Scientist: The target is a bacterial protein containing a DUF305 domain, and the binder is a 73-residue minibinder.

Target sequence: MRRPGGYCRRFSWVLLAATAGVPGMAELAAAQLPPSVVRPGAPGAPTRTLSAEDLRAPVQALHSEADVLFMQNMILHHRQALVMSALVPDRTEREDIGYLARRIELSQDSEIAFMKRWLELRGEEAPDPDAEHAHHGAPPDHAAHAHRGHPAGHAEQTGPLMAGMLTNQQLDALADAEGPAFDRTFLELMIIHHEGALEMVSELLASPGAARDSDIFDLASHVYADQRMEIGRMRTMLQASP

Starting binder sequence: MEEVEVIFNSDEESVIKQIKEIIEKYMTEEEKKMLLERLEKATGNPDKIEALLMPIGRLLNEKGIELKVIVEE

Predicted starting complex, target first:
Amino acid sequence: MRRPGGYCRRFSWVLLAATAGVPGMAELAAAQLPPSVVRPGAPGAPTRTLSAEDLRAPVQALHSEADVLFMQNMILHHRQALVMSALVPDRTEREDIGYLARRIELSQDSEIAFMKRWLELRGEEAPDPDAEHAHHGAPPDHAAHAHRGHPAGHAEQTGPLMAGMLTNQQLDALADAEGPAFDRTFLELMIIHHEGALEMVSELLASPGAARDSDIFDLASHVYADQRMEIGRMRTMLQASP
Amino acid sequence: MEEVEVIFNSDEESVIKQIKEIIEKYMTEEEKKMLLERLEKATGNPDKIEALLMPIGRLLNEKGIELKVIVEE
Repeated sequence: MRRPGGYCRRFSWVLLAATAGVPGMAELAAAQLPPSVVRPGAPGAPTRTLSAEDLRAPVQALHSEADVLFMQNMILHHRQALVMSALVPDRTEREDIGYLARRIELSQDSEIAFMKRWLELRGEEAPDPDAEHAHHGAPPDHAAHAHRGHPAGHAEQTGPLMAGMLTNQQLDALADAEGPAFDRTFLELMIIHHEGALEMVSELLASPGAARDSDIFDLASHVYADQRMEIGRMRTMLQASP
Repeated sequence: MEEVEVIFNSDEESVIKQIKEIIEKYMTEEEKKMLLERLEKATGNPDKIEALLMPIGRLLNEKGIELKVIVEE
């Protein structure tokens, strides 16, 4: 008889999780992405020798506004996962949650570094995680001359509106939880947070003209795969939690 | 309107073959080179192959073709 979970999706990218995530991915970290001095050649062309002009040409000609916004927003999205993960060592007795939080920190720190470098190489503003306490509640440094009583108004205040982001109230509640209550809340909120990252990748990859740059596509596909694997693991950890 | 179908399952060789056929039939030479390179990088990782279906579906939509993905176990 038919399995209840088997189904067809008719939309272009309405994909259900194929459960066959392959763990053990090498990090796509900045260390794996040497500067693209020799980019893959244009479709149908062999690898070209790059001239000095090609190396100095603004990389902005290869990226879209959607690409820049994705990178800026994903940095902020990832930073919140780091804030959540930093709460773990003092609040759980479960070693598996401790290991999960450390893996999230390592992978997402690396991805933040890559995204910041990508933005900087293209003359775009990169959010600075270290500046957050100096300008709390403020937008990324891109708009950073804003005074506290005089916000720049704007796209930067859309940070809390990104898919899966926790509100400050949710972060405070997580920080106040301990033991099994912390474990459940952390896993539930981190799953939702990760699902938000999948939505952000899906929106980027569905946008006309987006992700033509190979670095963007490679990062986006890596984030998609890694976040899916982690969601599956967290759901299993939740079910083991009475 | 024309529809194309991908059966997405654990038989990765079959999934890759289906995707290659779509790329060869519908994409421009420039798109083919880009998509085939991305597909090669995604090999061995079903989630990355799935992520690649998103821009493939977008490019097909721009050509008046609807991509239907059927997930099987």

Where does the binder sit?

Colleague: Mainly on the target's stretch from Ser202 to Arg228, two helical segments and the loop between them. The binder's second and third helices face it, while its strands reach the target's Cys8 to Arg10. All structures and changes in binding here are computed predictions, not laboratory measurements.

Scientist: Each candidate is built on the best design so far and compared with it. In the binder's second helix, Lys41 forms a salt bridge with the target's Asp218. What does Lys41Met do?

Colleague: Predicted affinity falls sharply. The binder adopts a different pose, with Met41 against the target's Phe217. Methionine has no charge, and its nonpolar contact probably cannot make up for the salt bridge.

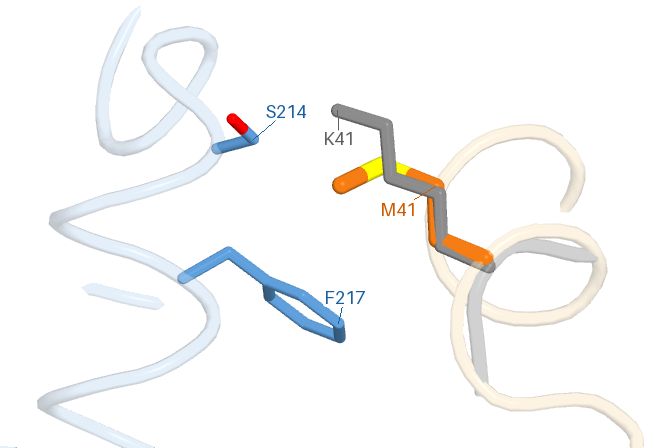
Lys41Met near the target's Ser214 and Phe217, with the old binder overlaid on the new pose; in close-ups the old side chain is gray, the new one orange and target residues blue. Each close-up shows one of several predicted models, with close polar atoms joined by dashes; the discussion ignores those that don't recur across predictions.

Scientist: Asn61, in the binder's third helix, has no consistent contact with the target. What about Asn61Pro?

Colleague: There is a large fall in predicted affinity, and no reliable pose emerges. Proline lacks the backbone hydrogen that helical bonding uses, so it may distort the helix carrying much of the interface.

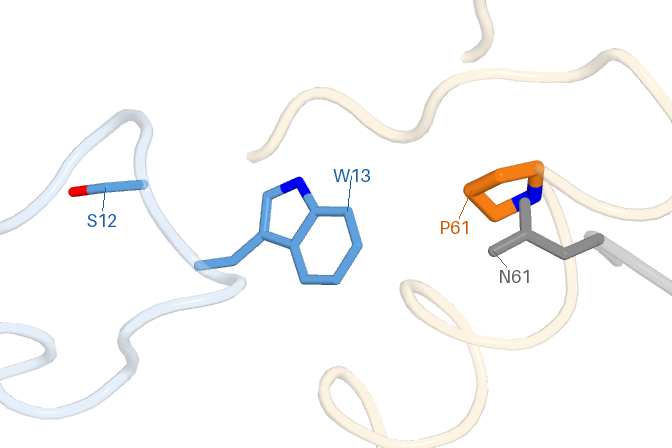
Asn61Pro, shown with the target's Ser12 and Trp13.

Scientist: On the same helix, Lys48 lies against the target's Ser221, His222 and Ala225. How does Lys48Met fare?

Colleague: Predicted affinity falls steeply, leaving the binder's placement uncertain. Methionine is similarly long and flexible, which suggests that lysine's charged tip matters, perhaps by complementing the acidic Asp218 on that target helix.

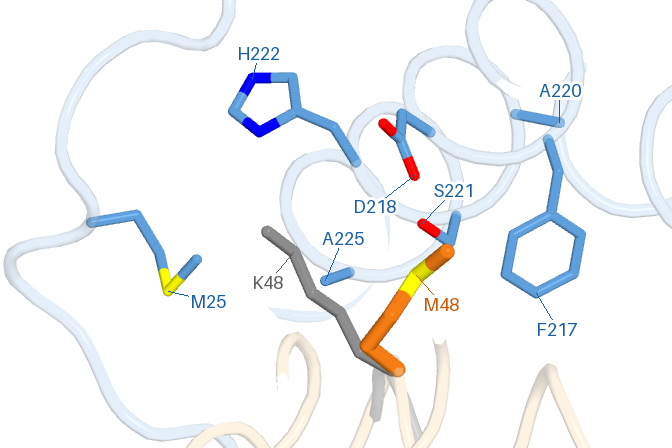
Lys48Met overlaid on the earlier pose, among target residues including Asp218, Ser221, His222 and Ala225.

Scientist: Glu30Val/Glu73Tyr changes the binder's second helix and its terminal residue. Neither glutamate keeps a contact with the target. What happens?

Colleague: Predicted affinity falls a long way. Val30 makes no lasting contact, and Tyr73 only grazes the target's Ala17. The pose shifts, and the binder's Glu66 loses its salt bridge to the target's Arg10. Neither replacement can be blamed individually.

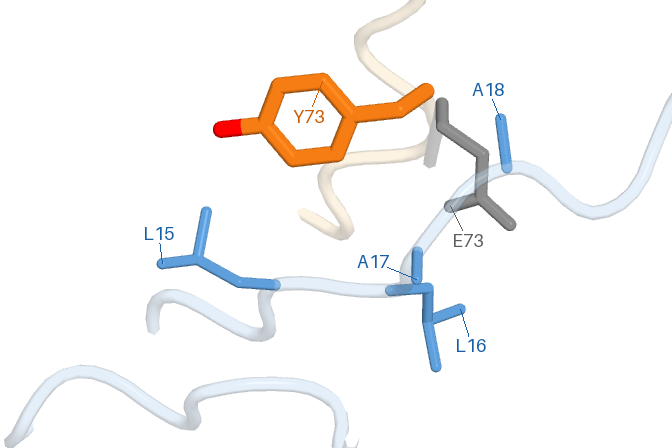
Glu73Tyr near the target's Leu15 to Ala18, with the old binder overlaid on the new pose.

Scientist: And Glu29Tyr, at another second-helix position with no regular target partner?

Colleague: Predicted affinity is about the same, so the starting binder remains the best design so far. Tyr29 finds no partner either. As the pose shifts, the binder's Glu50 meets the target's Trp13, and Glu66 loses its bridge to the target's Arg10, which therefore seems dispensable.

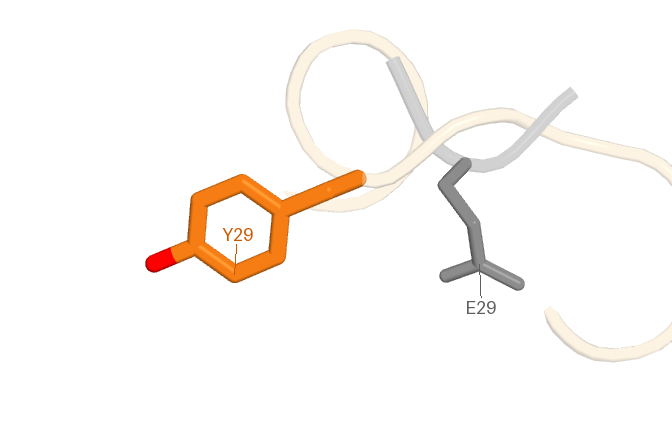
Glu29Tyr, with no target residue near enough to draw.

Scientist: Lys17Glu/Gly57Asp alters the binder's first and third helices, where neither original residue steadily touches the target. What is the result?

Colleague: Predicted affinity rises, and both replacements carry forward. Neither new residue makes a steady contact, and the pose shifts with the same Glu66 bridge lost, so the contacts do not explain the gain. Replacing a flexible glycine might stabilize the helix, but the two effects cannot be separated.

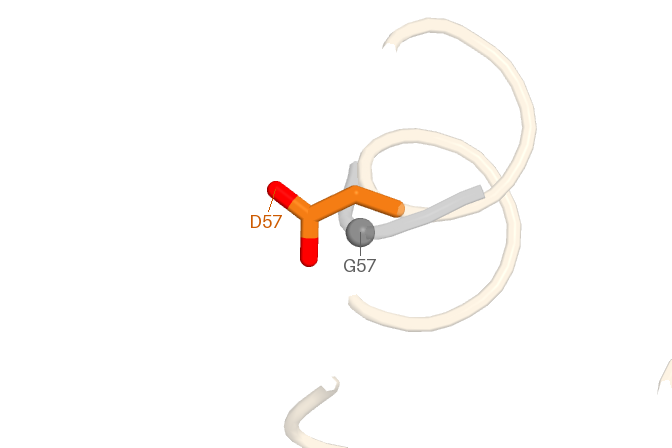
Gly57Asp, with no target residue within drawing range.

Scientist: The binder's Arg58, in the third helix, rests on the target's Ala206, Ser207 and Pro208 and hydrogen-bonds to the Ser207 backbone. What comes of Arg58Gln?

Colleague: A rise in predicted affinity makes this the best design so far. In a shifted pose, Gln58 touches the same residues without that hydrogen bond. A shorter, neutral side chain may fit the start of this target loop more comfortably, though the contacts alone do not settle it.

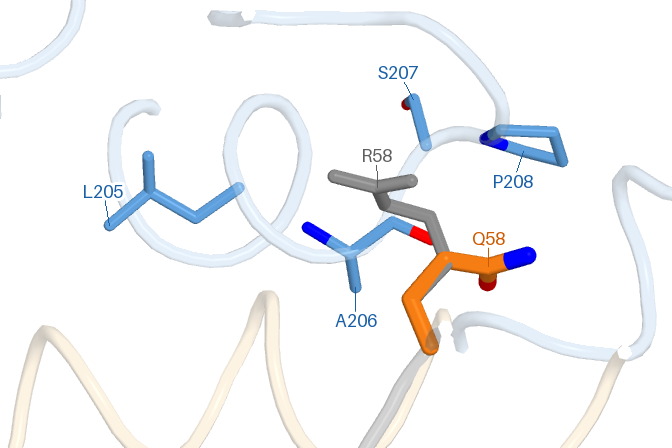
Arg58Gln beside the target's Leu205 to Pro208, with the old binder overlaid on the new pose.

Scientist: Arg38, in the binder's second helix, hydrogen-bonds to the target's backbone at Ala211 and Arg212 and leans on its Phe217. What does Arg38Tyr give?

Colleague: Predicted affinity falls heavily, and the candidate cannot be placed with confidence. Arginine can offer several hydrogen bonds to backbone carbonyls from the end of a flexible chain, an arrangement a rigid tyrosine probably cannot copy.

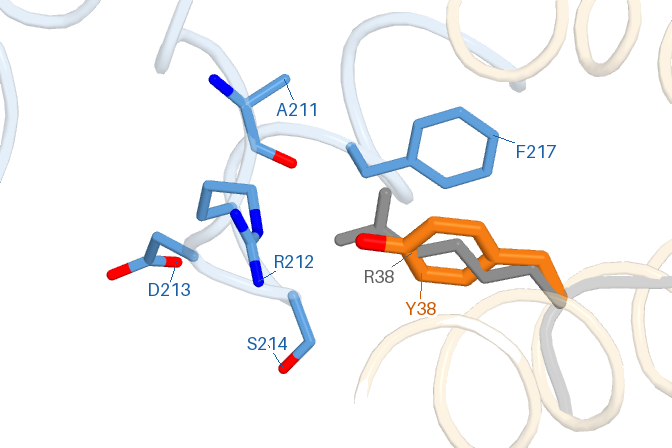
Arg38Tyr overlaid on the earlier pose, with the target's Ala211 to Ser214 and Phe217.

Scientist: Consider Lys41Arg/Gln58Gly. The binder's Lys41 pairs with the target's Asp218, and Gln58 covers the target's Ala206 to Pro208.

Colleague: The fall in predicted affinity is large. Arg41 keeps the salt bridge, but Gly58 scarcely reaches Ala206, and in the shifted pose the binder's Met54 and Asp57 lose contacts they had acquired with the target's Trp13. Removing the side chain at 58 is a plausible cause, although this candidate does not isolate it.

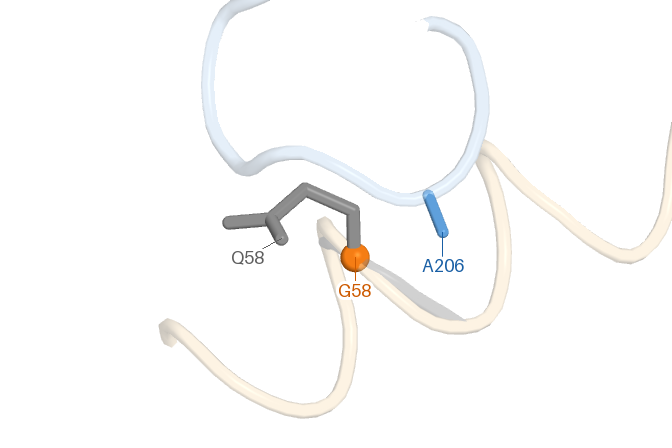
Gln58Gly near the target's Ala206, with the old binder overlaid on the new pose.

Scientist: Pro55, within the binder's third helix, only brushes the target's Leu205 and Phe217. How about Pro55Leu?

Colleague: Predicted affinity rises, and the replacement is kept. Leu55 settles against Phe217, and the pose shifts so that the binder's Gln58 hydrogen-bonds to the target's backbone at Leu205, Ser207 and Gly209. Some packing goes: the binder's Ala51 leaves the target's Tyr224, and Met54 and Asp57 leave the target's Trp13. Leucine probably covers the aromatic ring better while allowing a more regular helix.

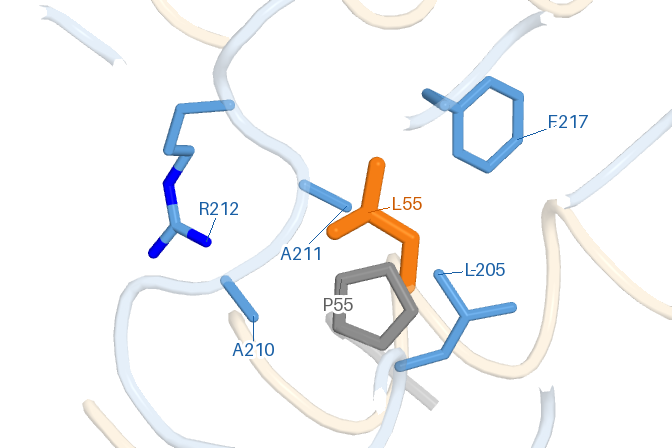
Pro55Leu with the target's Leu205, Ala210, Ala211, Arg212 and Phe217.

Scientist: The binder's Arg38 still engages the target's loop backbone and Phe217. What happens with Arg38Leu?

Colleague: Predicted affinity falls markedly, with no dependable pose. Leucine could in principle lie against an aromatic ring, but its side chain makes no hydrogen bonds, so nonpolar contact alone appears insufficient here.

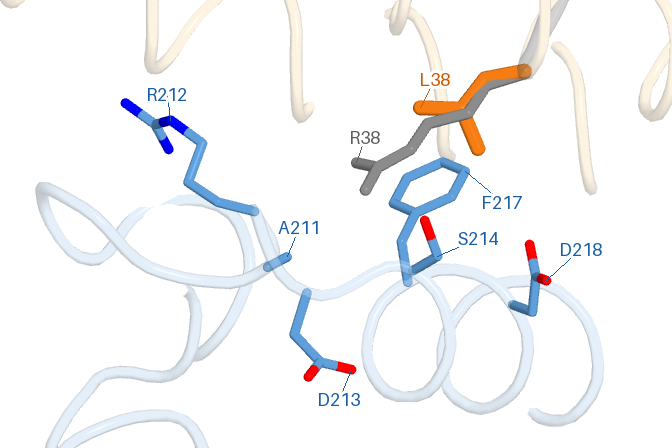
Arg38Leu overlaid on the earlier pose, near target residues including Ala211, Arg212, Phe217 and Asp218.

Scientist: Glu50, in the binder's third helix, touches and hydrogen-bonds to the target's Tyr224 and forms a salt bridge with its Arg228. What about Glu50Tyr?

Colleague: Predicted affinity holds roughly level, and Glu50 stays. Tyr50 lies against the target's Trp13 and Tyr224, while the pose shifts and the binder's Leu59 loses contact with the target's Arg212. Aromatic packing may roughly repay the lost polar interactions.

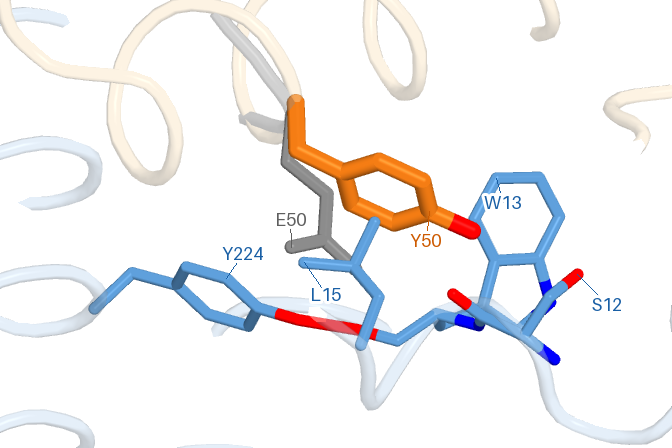
Glu50Tyr with the target's Ser12, Trp13, Leu15 and Tyr224, the old binder overlaid on the new pose.

Scientist: The binder's Lys48 now rests on the target's Ser221 and Ala225. How does Lys48Asp compare?

Colleague: It brings a steep fall in predicted affinity. Asp48 hydrogen-bonds to Ser221 in a shifted pose, but the earlier packing is gone. Together with the methionine result, this suggests that the position favors a long, positively charged side chain.

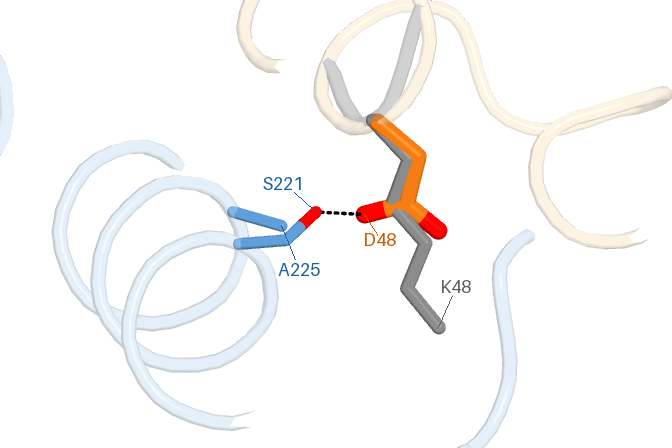
Lys48Asp beside the target's Ser221 and Ala225, with the old binder overlaid on the new pose.

Scientist: In Arg38Glu/Glu62Ile, the binder's original Arg38 contacts the target's Ala211, Arg212 and Phe217, and its third-helix Glu62 forms a salt bridge with that same Arg212. What follows?

Colleague: Predicted affinity falls greatly, and the pose is unresolved. A charged glutamate cannot donate hydrogen bonds to backbone carbonyls, and isoleucine cannot form a salt bridge. Either replacement, or both, could be responsible.

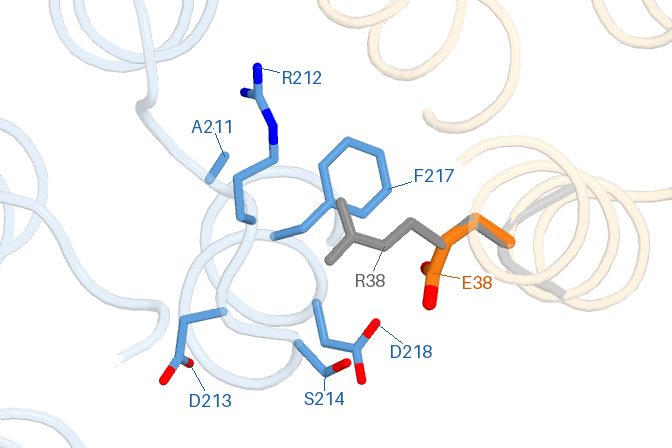
Arg38Glu overlaid on the earlier pose, with the target's Ala211 to Ser214, Phe217 and Asp218.

Scientist: And Met34Glu/Asn61Trp? Met34, in the binder's second helix, lies along the target's Arg212, while Asn61 has no steady partner.

Colleague: For this candidate, predicted affinity falls sharply. Glu34 just skims the target's Ser214, and Trp61 makes no lasting contact. The pose shifts, and the binder's Gln58 trades its hydrogen bonds to the target's Leu205, Ser207 and Gly209 for contact with Ala206. That loss may contribute, but it cannot be assigned to one replacement.

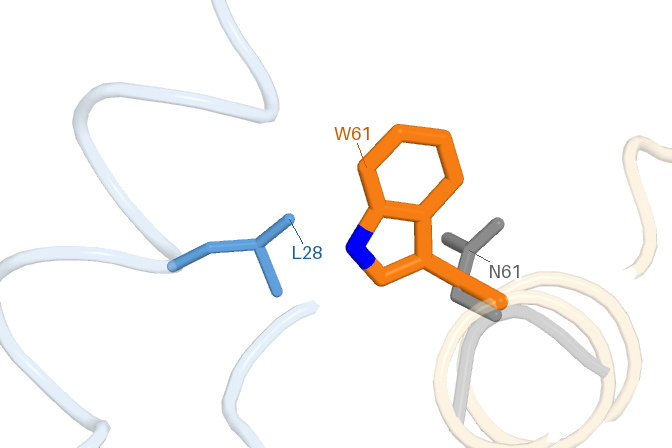
Asn61Trp with the target's Leu28, the old binder overlaid on the new pose.

Scientist: Phe8, in the binder's first strand, has no consistent target contact. What does Phe8Tyr do?

Colleague: Predicted affinity is essentially unchanged, so Phe8 stays. The pose shifts, but Tyr8 also lacks a steady partner, so its added hydroxyl probably has little to offer the interface.

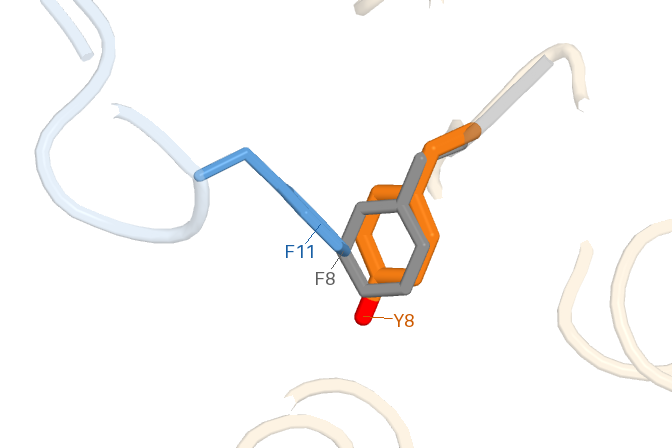
Phe8Tyr with the target's Phe11, the old binder overlaid on the new pose.

Scientist: Which design is best overall?

Colleague: The one carrying Lys17Glu/Pro55Leu/Gly57Asp/Arg58Gln. Its predicted affinity is far above that of the starting binder, and its interface is modelled with confidence.

Its sequence: MEEVEVIFNSDEESVIEQIKEIIEKYMTEEEKKMLLERLEKATGNPDKIEALLMLIDQLLNEKGIELKVIVEE

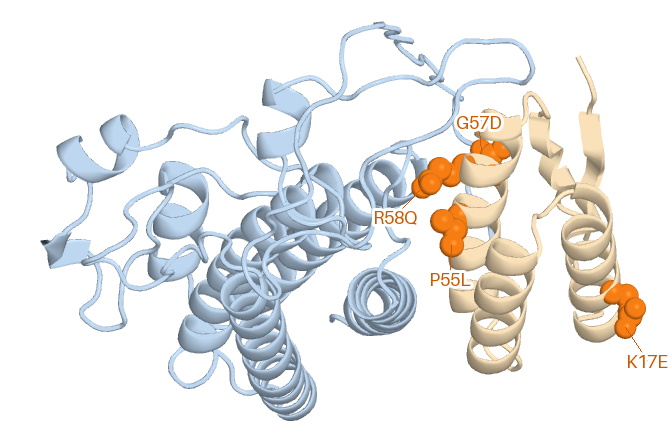
The whole final complex, with the target pale blue, the binder pale orange and the side chains that differ from the start as orange spheres.

Scientist: So what does this target want from a binder?

Colleague: At the target's loop, the predictions favor side chains that donate hydrogen bonds to its backbone: arginine at binder position 38 and glutamine at 58. The binder's Met34, Leu59 and Glu62 surround the target's Arg212, though their individual worth is untested.

Along the target's helices, they favor lysine at binder position 41 facing Asp218, lysine at 48 over Ser221 and Ala225, and leucine at 55 joining the binder's Leu52 on Phe217. The binder's Met54 adds packing against the target's Leu205 and Tyr224, and its Asp47 and Glu50 pair with the target's Arg228, although tyrosine does about as well at 50.

The predictions argue against aromatic or nonpolar substitutes for the binder's Arg38, against giving up the positive charge at 41 or 48, and against proline at 55 or 61 in the helix that carries most of the interface.